The binder covers a mixed surface on the ketopantoate reductase N-terminal domain-containing protein of Tersicoccus phoenicis: one face of a helix, the extended stretch near the N-terminus, and a strand and loop near the C-terminus. The binder is a nanobody of 121 residues. All structures and outcomes here are computed predictions, and none comes from an assay. Numbering runs sequentially along each chain and follows no antibody scheme.

Target sequence: MPEGMTFKKRKIAVLGAGVIGQVYAARLHEAGADVTLLARGKRLAELQAHGVRYRCEYPGLEERIVPVPVADIAEPFEVDVVLVAVRSQDLRVALEAVARMGKPIVVTLMHLGGQRAELERTVDP

Starting nanobody: QVQLQESGGGLVQAGGSLRLSCAASGRTSNILFMGWYRQAPGKERELVATIFDDGLTVYADSVRGRFTIARDNAKNTVYLQMNSLNPEDTAVYYCNALRVNRETGDVDMYWGQGTQVTVSS

Structure prediction before any mutation:
């Protein structure tokens, strides 16, 4: 029996641009992955203008900008894997976004709370 | 290419502690993060904790302050120290690792077979 399951995947979306989403997206990007951070509204505009701000460990040093590709969560975005990093109040928007992604492998980065039943109806897990 | 082996699960009384281990073997270079998910009967698999290659950690709200994830880089092994356990922590715990090939950008995600944790009241 295989000890682990491996999907060789090229295109990754991180869905949700709060702190968790930005951390995962920036780290994946720095490691060389083909990752796009999906955001909306003011956060999308901020990320388009300034990138993901990465704090240096050394106090007094300049903040580093990680140029993670960013896209509007509302646009169709076909990917192989989506990392879901939204809070429960944004779950409906997240489900609509995943529906526009084809049939990606869905990996949740947060506990979705009482929104699990709705997620199951919208996304083919 | 990467094999993950969990150990340390078992039966424990409420209020007790357990320490899970996950050893990575095989092609372990370029592992970006390792972590733990859990799945209780009738529930979806949920994130518990992640540790990145530089030591940054992420925790689920439900375990913050009770669980600690740590990594022994020399052994490519990740540990989950679980304190103040309650019956709601009963689940199969799965180790997870993500590797990125810097040359191609390919991403490989690996899962262990799981280890049962049962917390009795």
């Amino acid at each position: 029996m295989p000890e682990g399951m491996t999907f060789k995947k090229r295109k990754i979306a991180v869905l949700g641009a709060g702190v968790i989403g930005q951390v995962y997206a920036a780290r994946l990007h720095e490691a060389g992955a083909d990752v796009t951070l999906l955001a909306r509204g003011k956060r999308l505009a901020e990320l388009q203008a300034h990138g993901v701000r990465y704090r240096c460990e050394y106090p007094g040093l300049e903040e580093r900008i990680v140029p993670v590709p960013v896209a509007d969560i509302a646009e169709p975005f076909e990917v192989d894997v989506v990392l879901v990093a939204v809070r429960s109040q944004d779950l409906r928007v997240a489900l609509e976004a995943v529906a526009r992604m084809g049939k990606p492998i869905v990996v949740t980065l947060m506990h979705l709370g009482g929104q699990r039943a709705e997620l199951e109806r919208t996304v083919d897990p | 290419q990467v094999q993950l082996q969990e150990s340390g699960g078992g039966l424990v009384q409420a209020g007790g502690s357990l320490r899970l281990s996950c050893a990575a073997s095989g092609r372990t270079s370029n592992i970006l993060f390792m972590g733990w998910y859990r799945q209780a009967p009738g529930k979806e698999r949920e994130l518990v904790a992640t540790i990145f290659d530089d030591g940054l950690t992420v925790y689920a709200d439900s375990v913050r302050g009770r669980f600690t994830i740590a990594r022994d880089n020399a052994k490519n092994t990740v540990y989950l120290q679980m304190n103040s356990l309650n019956p709601e922590d009963t689940a199969v715990y799965y180790c997870n690792a993500l590797r990125v090939n810097r040359e191609t950008g390919d991403v490989d995600m690996y899962w262990g077979q799981g280890t049962q944790v049962t917390v009795s009241s």

In the starting model, CDR1 and CDR2 sit against the target's helix around Y24, R27 and L28. CDR3 runs from the end of that helix along the N-terminal stretch, while framework residues meet the target's T108, L109 and H111. Every substitution is in the binder, and each design is built on the incumbent, the best design so far.

L32D with Y110L probably impairs binding, and by a large margin. In CDR1, L32 lies against the target's R27, L28 and A31, whereas aspartate only grazes A31. In CDR3, Y110 rests on the target's T6, and leucine finds no steady partner. The pose shifts, and the framework loses its hydrogen bond to the backbone of target T108. A short, charged side chain is plausibly a poor replacement on a largely nonpolar patch, though either change could be responsible.

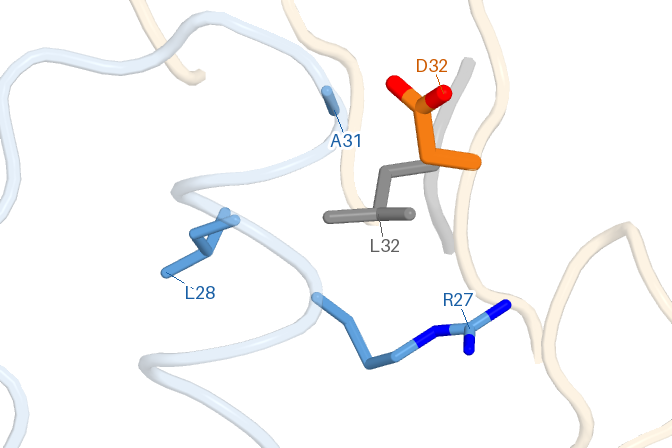
L32D beside target R27, L28 and A31, with the old side chain gray, the new one orange and target residues blue, as in all the close-ups. These views use one predicted model apiece and draw its polar contacts as dashes; only those that persist from model to model count as bonds in the text.

Carrying L98I and V107A, both in CDR3, the binder is predicted to be far weaker than the incumbent. L98 packs on the target's L28, which isoleucine, branching closer to the backbone, hardly reaches. Alanine at binder position 107 keeps the backbone hydrogen bond to target K9 but gives up valine's contact with I12. The likely cost is thinner hydrophobic packing at both sites.

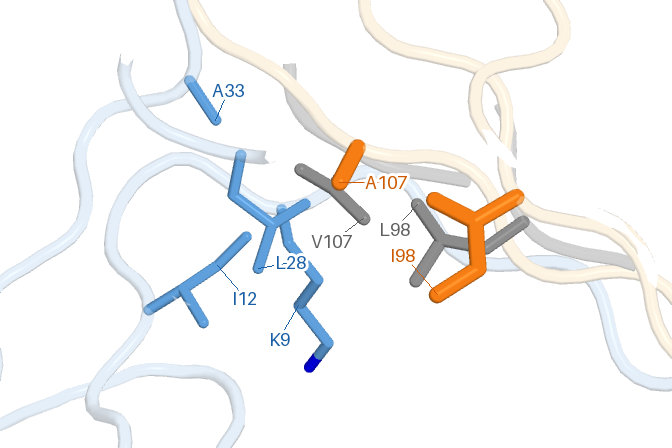
V107A and L98I with target K9, I12, L28 and A33.

The variant with V58A and Y110Q is modelled as engaging the target much less strongly than the incumbent. V58 in CDR2 covers the target's I20, while alanine leaves it and merely brushes L112 and Q115. Glutamine at 110 lies on target G4 instead of T6, and binder V107 trades its backbone bond to K9 for one to F7. Both lost packing and a slipped CDR3 may contribute.

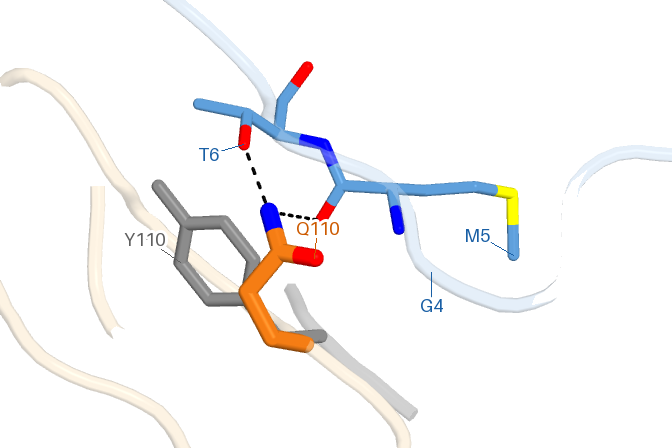
Y110Q with target G4, M5 and T6.

With L98I and E103A in place, the binder is expected to fall far short of the incumbent. Isoleucine again all but loses the target's L28, and CDR3 position 103 has no steady contact as either residue. The pose shifts, breaking the bonds to the backbone of target K9 and T108. Suspicion falls on L98I, now seen with two different partners, although E103A could act through the loop's shape.

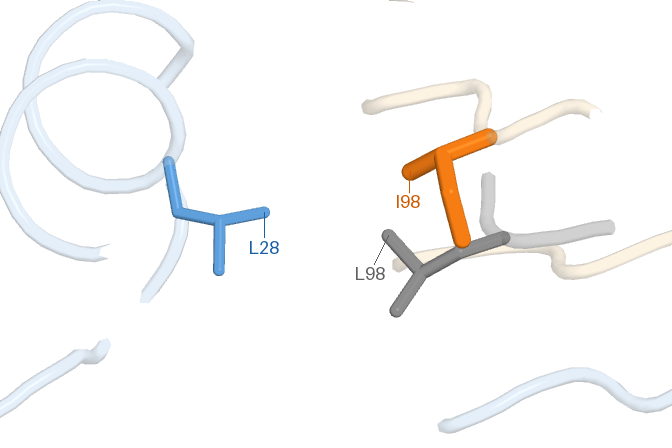
L98I beside target L28.

L32F with D108W appears, in the model, to impair binding severely. Phenylalanine keeps none of leucine's contacts on the helix. D108, in CDR3, only skims the target's T6, F7 and K8, while tryptophan ends up on target E57 in a different pose altogether. One or both rings may be too bulky for the original arrangement.

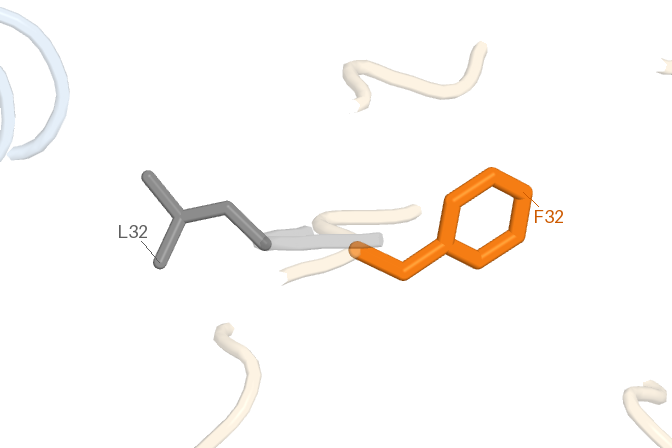
L32F, with the old binder laid onto the new pose and no target residue close enough to draw.

For L32R with D108L, the prediction is a large impairment. The model cannot place this binder with confidence, so there are no new contacts to interpret. Arginine would bring a positive charge next to the target's R27, and leucine would remove a negative one near K8, but these are only chemical guesses.

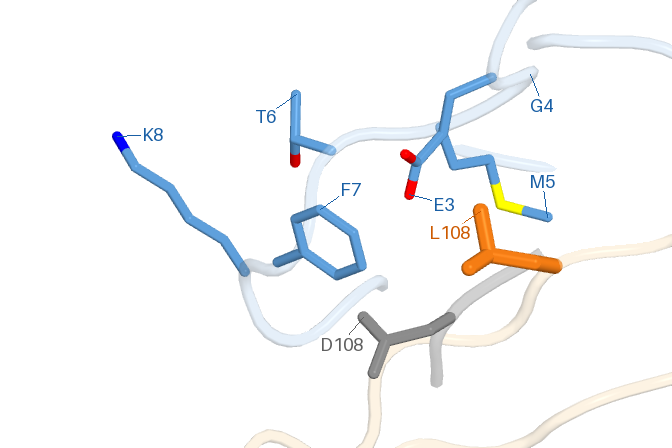
D108L with the target stretch from E3 to K8.

D108E with M109A probably makes little difference to binding. The longer glutamate packs on the target's K8, which aspartate scarcely touches. Alanine at 109, also in CDR3, loses methionine's contact with the target's V107 but lies against F7 and makes a backbone hydrogen bond with it. Binder L98 also comes off target L28. Gains and losses may cancel, and the starting design remains the incumbent.

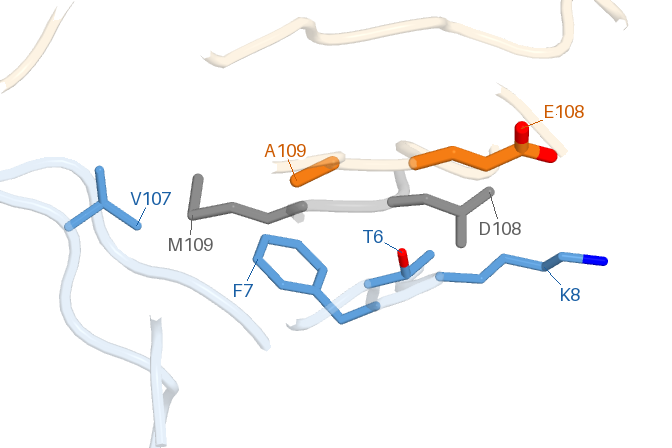
M109A and D108E with target T6, F7, K8 and V107.

Carrying L32D and F52E, the binder is computed to be greatly weakened, and no reliable pose emerges. In the incumbent, F52 of CDR2 spreads across the target's V23, Y24 and R27, while L32 covers the adjoining part of the helix. Carboxylates at both positions presumably sacrifice more nonpolar packing than any attraction to R27 can repay.

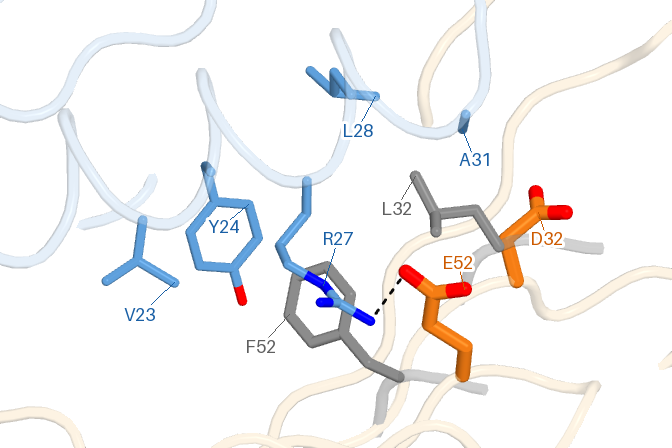
F52E and L32D with target V23, Y24, R27, L28 and A31.

The L32Q and L56V variant is predicted to hold the target far less well than the incumbent. Both leucines, in CDR1 and CDR2, normally lie against the target's R27, whose long aliphatic stem offers a surface for packing. Polar glutamine and shorter valine may cover it poorly, but the pose is too uncertain to show this.

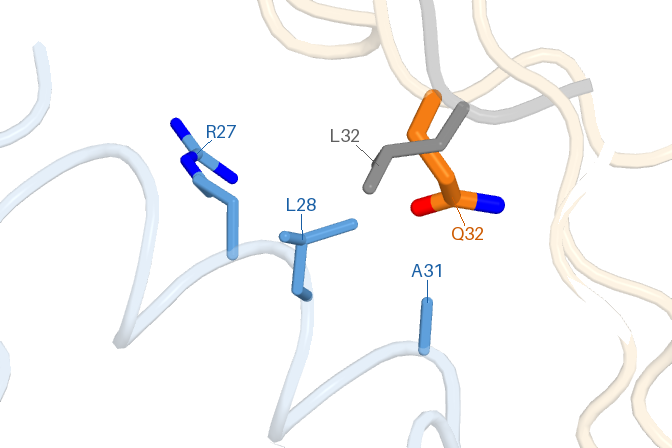
L32Q with target R27, L28 and A31.

With D106E and D108E in place, the binder is expected to outbind the incumbent. These CDR3 aspartates make only glancing contact, D106 around the target's K9 and R10 and D108 around K8. As glutamates they pack on K9 and K8 respectively. An extra methylene seems to provide the reach while keeping a charge that suits this basic stretch, although the modelled contacts are packing rather than salt bridges. The pair is carried forward in a new incumbent.

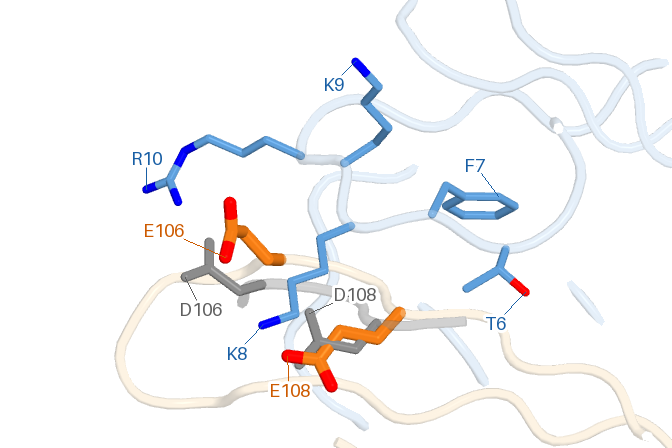
D106E and D108E with the target stretch from T6 to R10.

D54A with G105L appears to impair predicted binding. D54 in CDR2 forms a salt bridge with the target's R27, which alanine cannot make. G105 in CDR3 lies loosely near target K9, R10 and G32 to D34. The binder adopts a different pose, with A54 faintly touching Y24, L109 and R116 of the target and L105 just reaching its V19. The missing charge, or a side chain where the loop needs glycine, could explain the move.

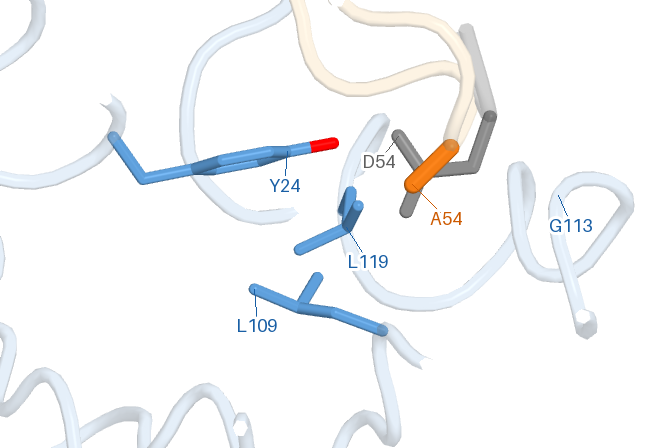
D54A, with the old binder laid onto the new pose, among target Y24, L109, G113 and L119.

For V58I with E108D, the computed verdict is weaker binding. Isoleucine packs on the target's I20 and Y24, which valine only grazes in the present incumbent. Aspartate at 108, however, withdraws from target K8. The contacts suggest that shortening this side chain costs more than isoleucine gains, and E108 stays.

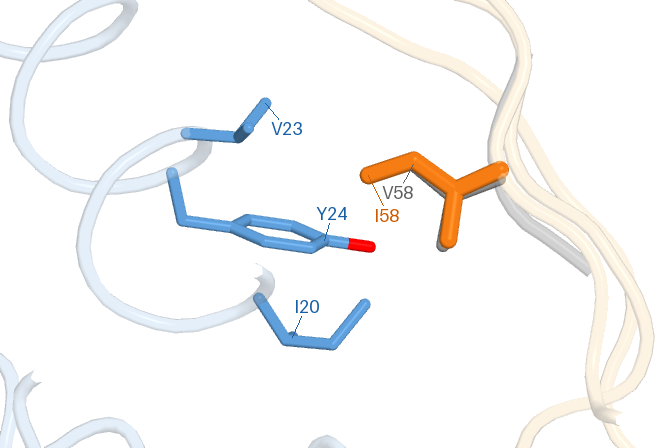
V58I with target I20, V23 and Y24.

V100R with Y110Q probably impairs binding heavily, and the model settles on no trustworthy pose. V100 in CDR3 fits against the target's small A31 and A33 at the end of the helix, a spot that may not accommodate a long, charged arginine. The aromatic ring on target T6 is removed too, so the blame cannot be divided.

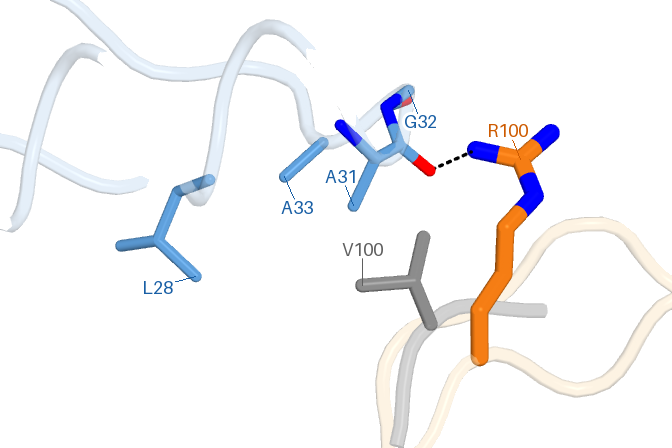
V100R with target L28, A31, G32 and A33.

Carrying V58I and T104V, the binder is predicted to improve on the incumbent. Where valine had only a light touch, I58 packs on the target's I20, Y24, L112 and L119, bridging the helix and the C-terminal region. Nearby, binder L47 gains target L112, Y59 gains Q115, and D61 makes a backbone hydrogen bond with H111. In CDR3, position 104 bonds to target R10 through its backbone as either threonine or valine. The contacts point to I58, now accompanied by E108, but an indirect contribution from V104 cannot be excluded. Both substitutions pass into the new incumbent.

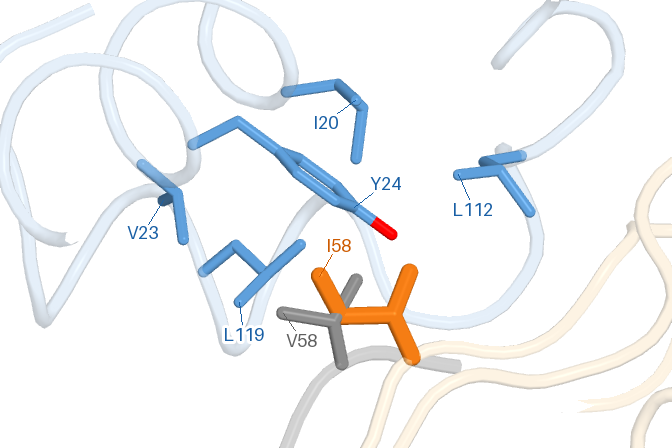
V58I with target I20, V23, Y24, L112 and L119.

The L32W and M109Q variant is modelled as binding far more weakly than the incumbent, with no dependable pose. Tryptophan may overfill the leucine's place on the helix. M109 by now packs on the target's F7 and V107, as well as bonding to the F7 backbone, and a polar amide may suit that hydrophobic setting badly.

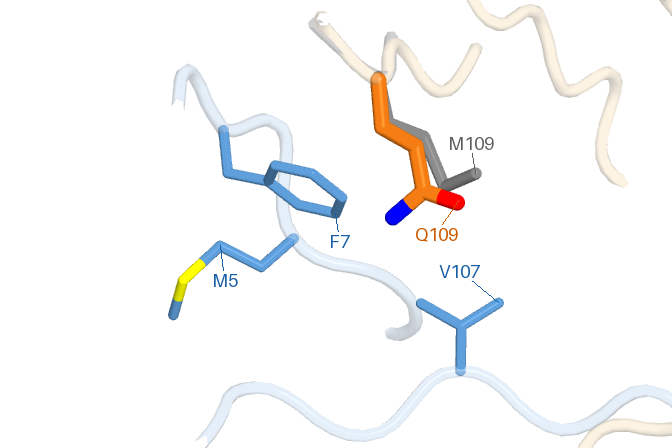
M109Q, with the variant laid onto the earlier design's pose, beside target M5, F7 and V107.

The best design overall therefore carries V58I, T104V, D106E and D108E. Its predicted binding is far better than that of the start, and its interface is modelled with confidence.

Final nanobody: QVQLQESGGGLVQAGGSLRLSCAASGRTSNILFMGWYRQAPGKERELVATIFDDGLTIYADSVRGRFTIARDNAKNTVYLQMNSLNPEDTAVYYCNALRVNREVGEVEMYWGQGTQVTVSS

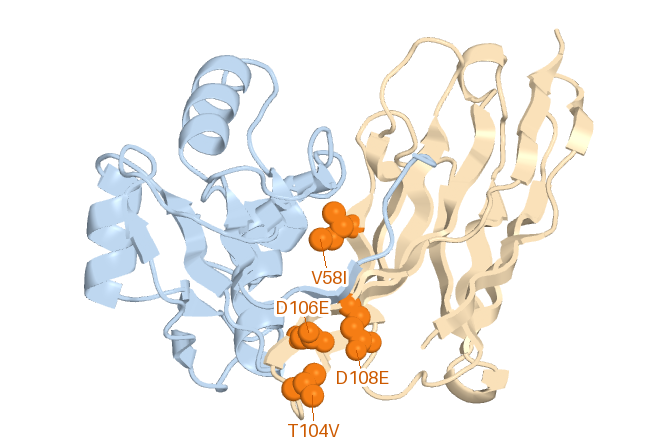
The whole final complex, with the target pale blue, the binder pale orange and the side chains that differ from the start as orange spheres.

Against this target, the predictions favor closely fitted nonpolar side chains along the helix: binder L32 on R27, L28 and A31, F52 on V23 and Y24, L98 on L28, and V100 at the helix end. They also favor keeping D54 paired with the target's R27, and an isoleucine at 58 that spans target I20 and L112. Along the N-terminal stretch, the preferred CDR3 pairs backbone to backbone with the target's F7 and K9, packs through its own V107, M109 and Y110, and offers glutamates at 106 and 108 to the target's lysines.

The predictions argue against charged, polar or aromatic replacements for binder L32, against isoleucine at 98, and against trimming side chains that already pack. Because the substitutions always came in pairs, each single preference is an inference, but the modelled gains all come from conservative changes that leave the helix contacts in place and extend the packing around them.